User: The target is small ribosomal subunit protein bS6 from Alphaproteobacteria: MPNYEHVFICRQDLTSAQAETIAEEFKGTLIDNGGKVFGTEYWGLRSIAYRMNKNRKGHYFMFKSESNSKAVAEMERLMNIHEDIMRFLTIKVKEHADGDSIMMNNKSKDDEERV
The starting minibinder is: GIAKEWFDIAINFISMSEEEIKELKKFANELYSNLSKEERIKKIKKDKKEAIKEAKLASRAIQVGLELLMNYFLSLQ

Model: All structures and binding outcomes here are computed predictions, not measurements.

User: Tell me whether glutamine in place of binder Glu23 and valine in place of Ala58 affect binding. Glu23 touches target Tyr50; Ala58 meets target Ser101 and Met103.

Model: They seem to: predicted binding weakens. Gln23 only grazes target Met52, and Val58 moves to target Trp43. Losing Ala58's backbone hydrogen bond to Ser101 may contribute.

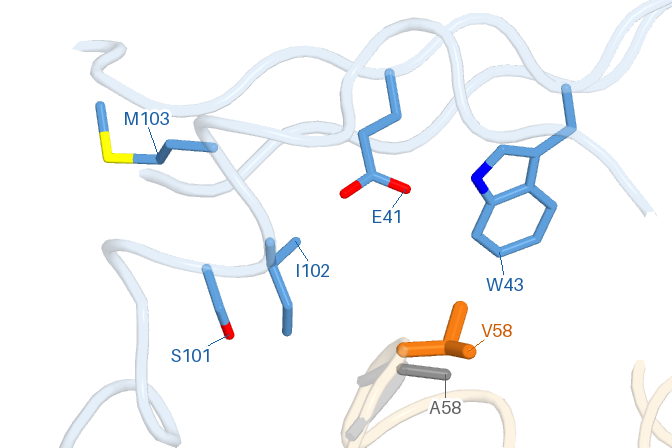
Valine (orange) in place of Ala58 (gray), with target Trp43, Ser101 and Met103 (blue). Each close-up shows one of several predicted models, with close polar atoms joined by dashes; the discussion ignores those that don't recur across predictions.

User: Do tyrosine in place of Phe7, asparagine in place of Ser15 and glutamine in place of Arg60 leave binding unchanged? The originals respectively touch target Met103, graze Arg87, and meet Glu5 and Val93.

Model: No, predicted binding goes down. Tyr7 keeps target Met103, while Asn15 and Gln60 hydrogen-bond to the target backbone at Phe88 and Glu95. These contacts don't explain the decline.

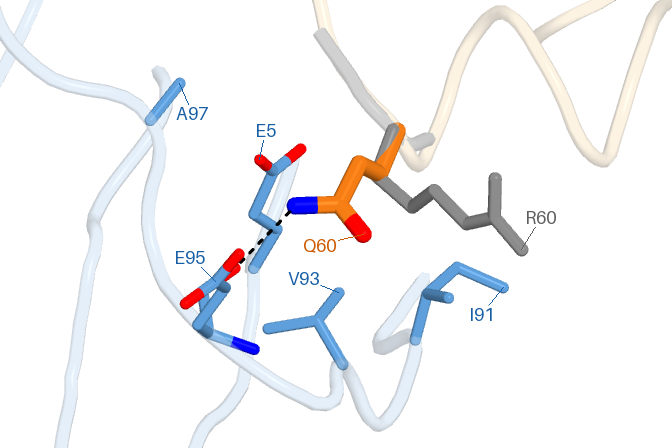
Glutamine in place of Arg60, with target Glu5, Val93 and Glu95.

User: Are proline in place of Lys4 and glutamine in place of Glu20 likely to harm binding? Lys4 grazes target Arg46 and Asp110; Glu20 touches target Tyr50 and salt-bridges Arg87.

Model: Yes, likely very harmful, with no reliable complex predicted. Proline may disrupt the first helix, and neutral glutamine cannot form a salt bridge.

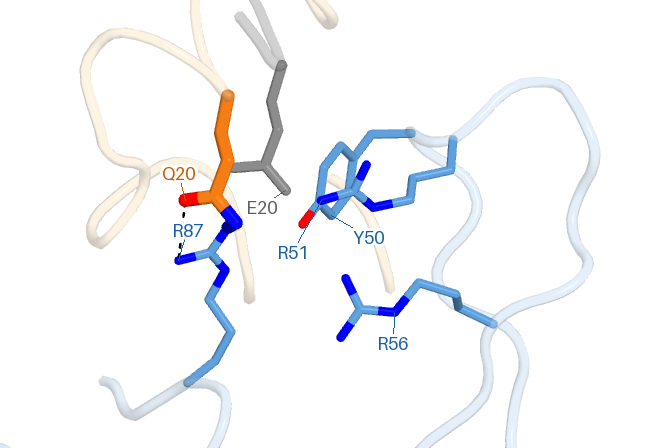
Glutamine in place of Glu20, with target Tyr50 and Arg87.

User: Tell me whether leucine in place of Phe7 and alanine in place of Glu54 affect binding. Phe7 rests on target Met103; Glu54 skims target Ile102.

Model: They seem to: modelled binding weakens. Ala54 still skims Ile102, but Leu7 hardly reaches Met103, suggesting that the larger ring fills this space better.

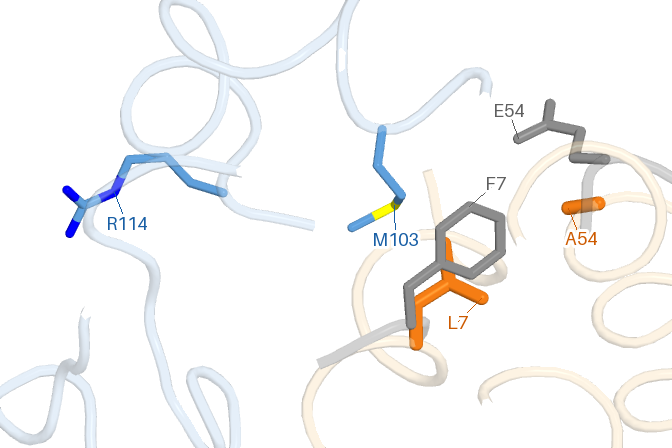
Leucine and alanine in place of Phe7 and Glu54, with target Met103 and Arg114.

User: Do valine in place of binder Ile9 and tyrosine in place of Arg60 leave binding unchanged? Ile9 grazes target Ala49 and Tyr50; Arg60 meets target Glu5 and Val93.

Model: Yes, predicted binding is about unchanged, so the starting design stays. Val9 rests against target Tyr50. The new tyrosine keeps target Val93 and the backbone hydrogen bond to target Glu5, which needs no particular side chain.

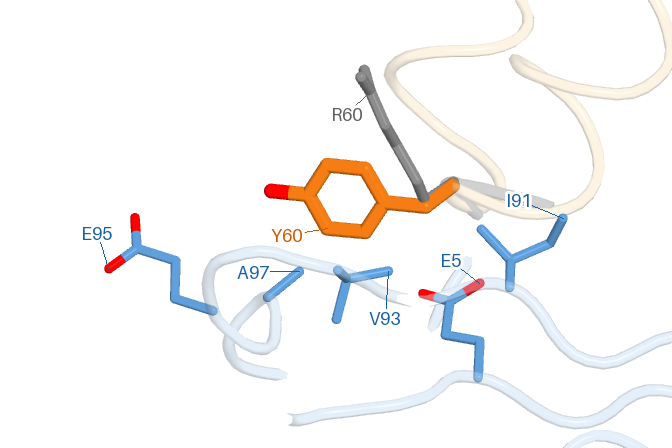
Tyrosine in place of Arg60, with target Glu5 and Val93.

User: Are lysine in place of Leu57 and phenylalanine in place of Ile62 likely to be harmful? Leu57 pairs backbones with target Ile102; Ile62 contacts target Trp43 and Met103.

Model: Yes, a large loss is expected, and the binder's placement becomes uncertain. This hydrophobic patch may tolerate the charge or the bulkier ring poorly.

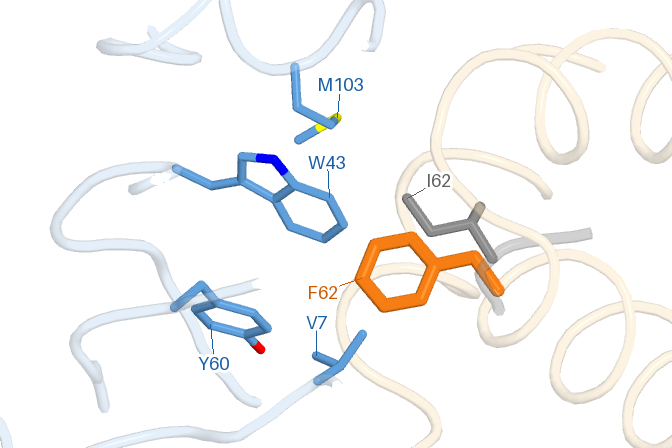
Phenylalanine in place of Ile62, with target Trp43 and Met103.

User: Tell me whether lysine in place of binder Glu5, proline in place of Leu57 and glutamate in place of Ala58 affect binding. The originals bond to target Arg51, Ile102 and Ser101, respectively.

Model: They seem to: predicted binding weakens sharply, with no dependable arrangement. Lysine could repel Arg51, proline cannot donate a backbone hydrogen bond, and glutamate brings charge near target Met103. Any could be responsible.

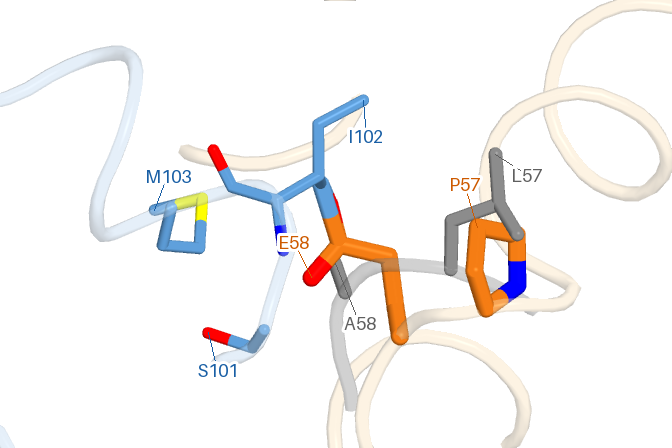
Proline and glutamate in place of Leu57 and Ala58, with target Ser101, Ile102 and Met103.

User: Does lysine in place of both binder Glu5 and Ile11 leave binding unchanged? Glu5 pairs with target Arg51; Ile11 lies against target Val7 and Tyr60.

Model: No, predicted binding drops steeply, and no convincing complex forms. Burying a charge at position 11 is probably costly, though the charge reversal at 5 may also hurt.

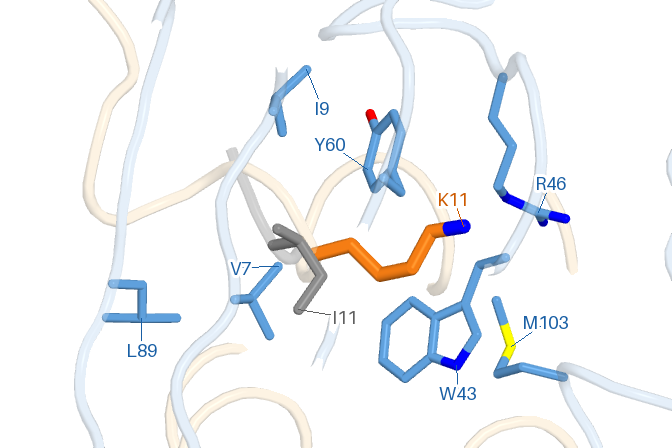
Lysine in place of Ile11, overlaid on the earlier pose, with target Val7 and Tyr60.

User: Are threonine in place of Ser15, leucine in place of Glu20 and phenylalanine in place of Glu54 likely to be harmful? Ser15 grazes target Arg87, Glu20 salt-bridges it, and Glu54 skims target Ile102.

Model: Yes, likely harmful. The modelled binder shifts: Thr15 meets target Ile9, Ile48 and Arg87, Leu20 reaches target Met52, and Phe54 stays peripheral. The lost salt bridge may outweigh these gains.

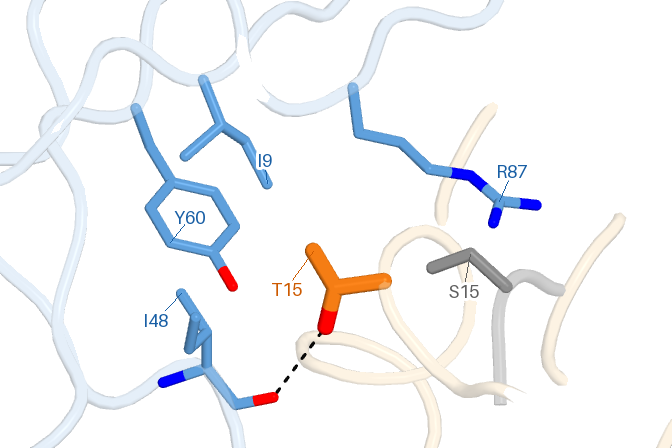
Threonine in place of Ser15, overlaid in the new pose, with target Ile9, Ile48 and Arg87.

User: Tell me whether methionine in place of Lys4 and lysine in place of Ile52 affect binding. Lys4 grazes target Arg46 and Asp110; Ile52 has no consistent contact.

Model: They seem to: predicted binding improves, making this the best design so far. Met4 settles against target Ile102 and Met103, while Lys52 remains unengaged. The hydrophobic contact plausibly helps, though this round doesn't separate the changes.

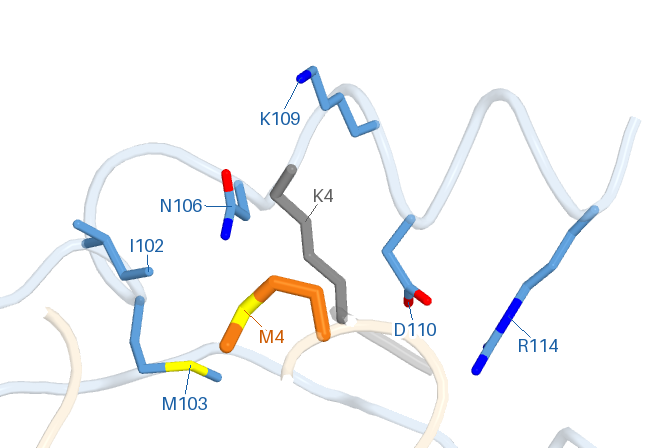
Methionine in place of Lys4, with target Ile102 and Met103.

User: Do leucine in place of both Phe7 and Ile11, and aspartate in place of Glu23, leave binding unchanged? Phe7 now touches target Arg46, Tyr60 and Met103; Ile11 meets target Val7; Glu23 salt-bridges target Lys54.

Model: No, computed binding falls greatly, without a trustworthy placement. The leucines stay hydrophobic, so shape may matter here, or aspartate may be too short for the salt bridge.

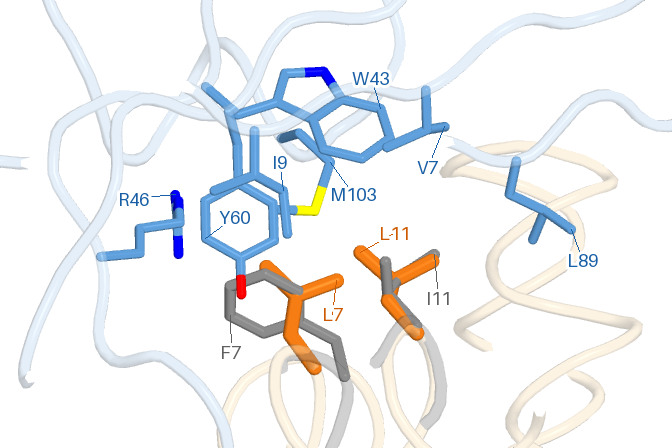
Leucine in place of Phe7 and Ile11, with target Val7, Tyr60 and Met103.

User: Are leucine in place of Asp8 and arginine in place of Glu54 likely to be harmful? Asp8 lies along target Ser47 to Ala49 and hydrogen-bonds Tyr50's backbone; Glu54 skims target Ile102.

Model: Yes, likely very harmful: no clear binding mode is predicted. Leucine may leave the target loop's polar groups without a partner, although arginine could contribute.

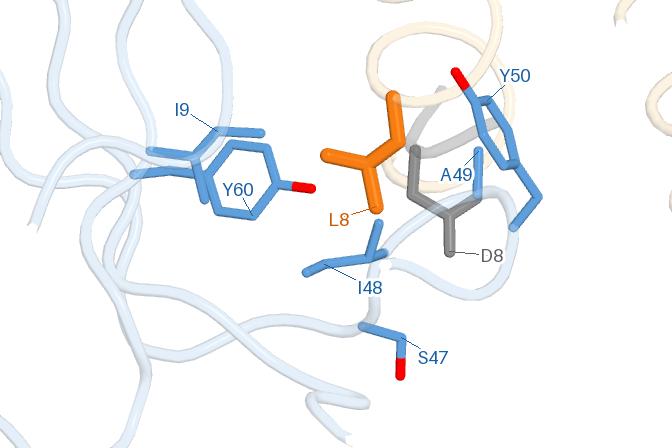
Leucine in place of Asp8, with target Ser47, Ala49 and Tyr50.

User: Tell me whether tyrosine in place of Ile14, proline in place of Ser59 and serine in place of Ala61 affect binding. The originals contact target Leu89, Trp43 and Glu5, respectively.

Model: They seem to: modelled binding improves, and all three carry forward. Tyr14 adds target Ile91, Pro59 nestles among target Trp43, Met62, Ser101 and Met103, and Ser61 adds a side-chain hydrogen bond to target Glu5. Each keeps the old contact and extends it, and proline may also stiffen the binder's loop.

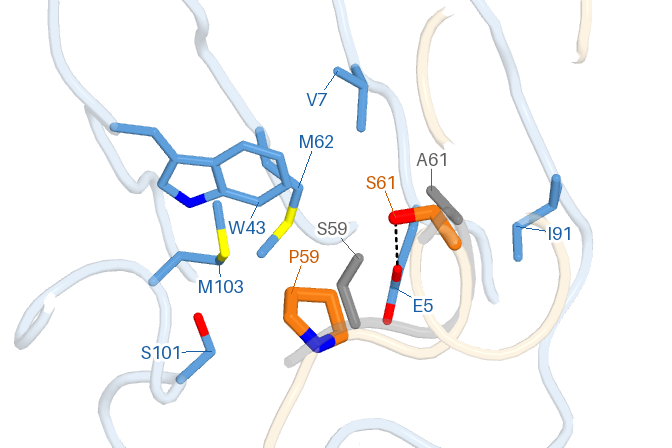
Proline and serine in place of Ser59 and Ala61, with target Glu5, Trp43 and Met62.

User: Do phenylalanine in place of Met4 and arginine in place of Pro59 leave binding unchanged? Met4 now grazes target Arg46 and Asn106; Pro59 occupies the patch around target Trp43.

Model: No, predicted binding goes down sharply. Phe4 touches target Ile102. Arg59 salt-bridges target Glu41 but loses Met103 and approaches the target's positive Lys64. Repulsion or poorer fit may outweigh the new bonds.

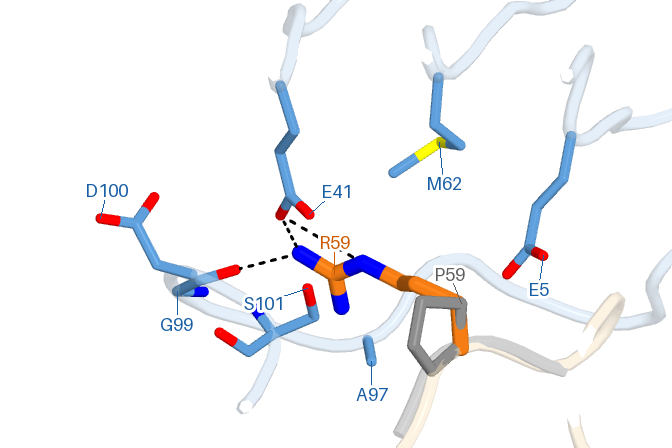
Arginine in place of Pro59, with target Glu41, Met62 and Ser101.

User: Are lysine in place of Asp8, leucine in place of binder Ile9 and tyrosine in place of Leu57 likely to be harmful? The originals respectively salt-bridge target Arg46, touch Tyr50 and pair backbones with Ile102.

Model: No, they are predicted to be beneficial and are kept. Lys8 hydrogen-bonds target Ser47 and salt-bridges Asp110, Leu9 meets target Ala49, and Tyr57 keeps its backbone bond while leaning on target Ile102. New polar partners and added packing may more than replace the old salt bridge.

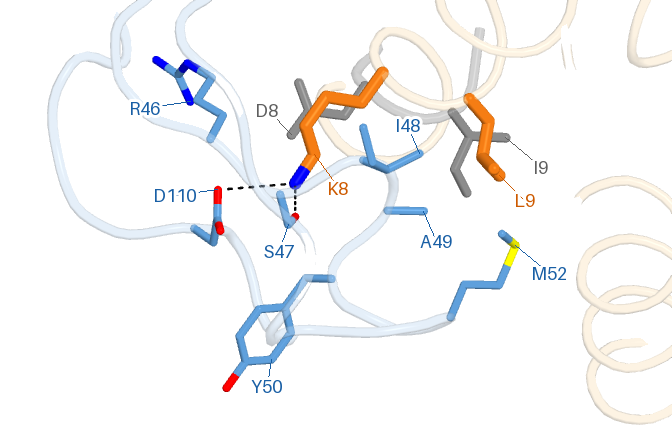
Lysine and leucine in place of binder Asp8 and Ile9, with target Ser47, Ala49 and Asp110.

User: Tell me whether leucine in place of Phe7 and proline in place of Glu20 affect binding. Phe7 touches target Met103; Glu20 salt-bridges target Arg87.

Model: They seem to: predicted binding weakens greatly, leaving the complex unresolved. Proline removes the charge and may distort the second helix, while leucine may again fall short of Met103.

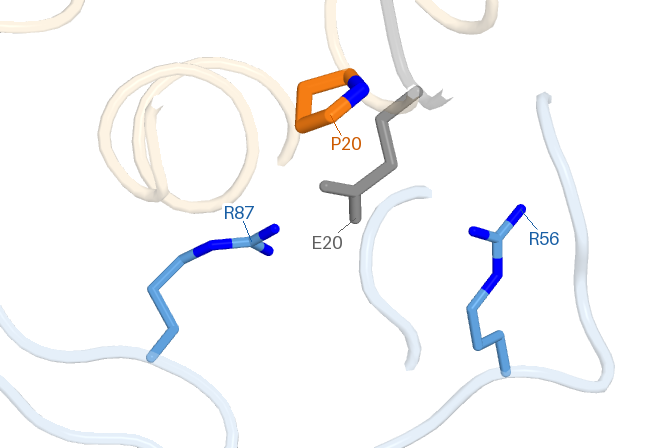
Proline in place of Glu20, overlaid on the earlier pose, with target Arg56 and Arg87.

User: Which design comes out best?

Model: The one combining Met4, Lys8, Leu9, Tyr14, Lys52, Tyr57, Pro59 and Ser61. Its interface is confidently modelled, and it is predicted to bind far better than the start: GIAMEWFKLAINFYSMSEEEIKELKKFANELYSNLSKEERIKKIKKDKKEAKKEAKYAPRSIQVGLELLMNYFLSLQ

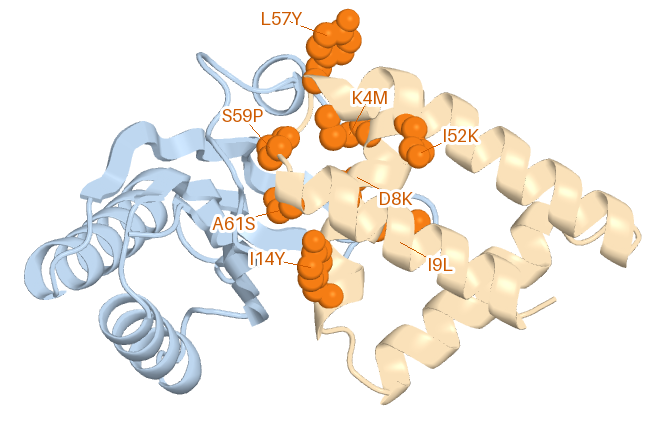
The final complex, with the target pale blue, the binder pale orange and changed side chains as orange spheres.

User: What does this target want from a binder?

Model: The predictions favor closely fitting hydrophobic side chains: Met4, Phe7, Pro59 and Ile62 around target Met103 and Trp43, and Ile11 and Tyr14 across the target strands bearing Val7, Leu89 and Ile91.

They also favor specific polar partners: Asn12, Ser15 and an acidic residue 20 for target Arg87, Lys8 for target Ser47 and Asp110, and Ser61 for target Glu5. Backbone hydrogen bonds tie binder position 57 to target Ile102, and positions 60 and 61 to target Glu5.

They disfavor proline at the binder's helical positions 4, 20 and 57, positive charge at 5, 11, 57 or 59, leucine at 7 or 8, and replacing Glu20. Because the changes come in groups, each individual preference remains an inference.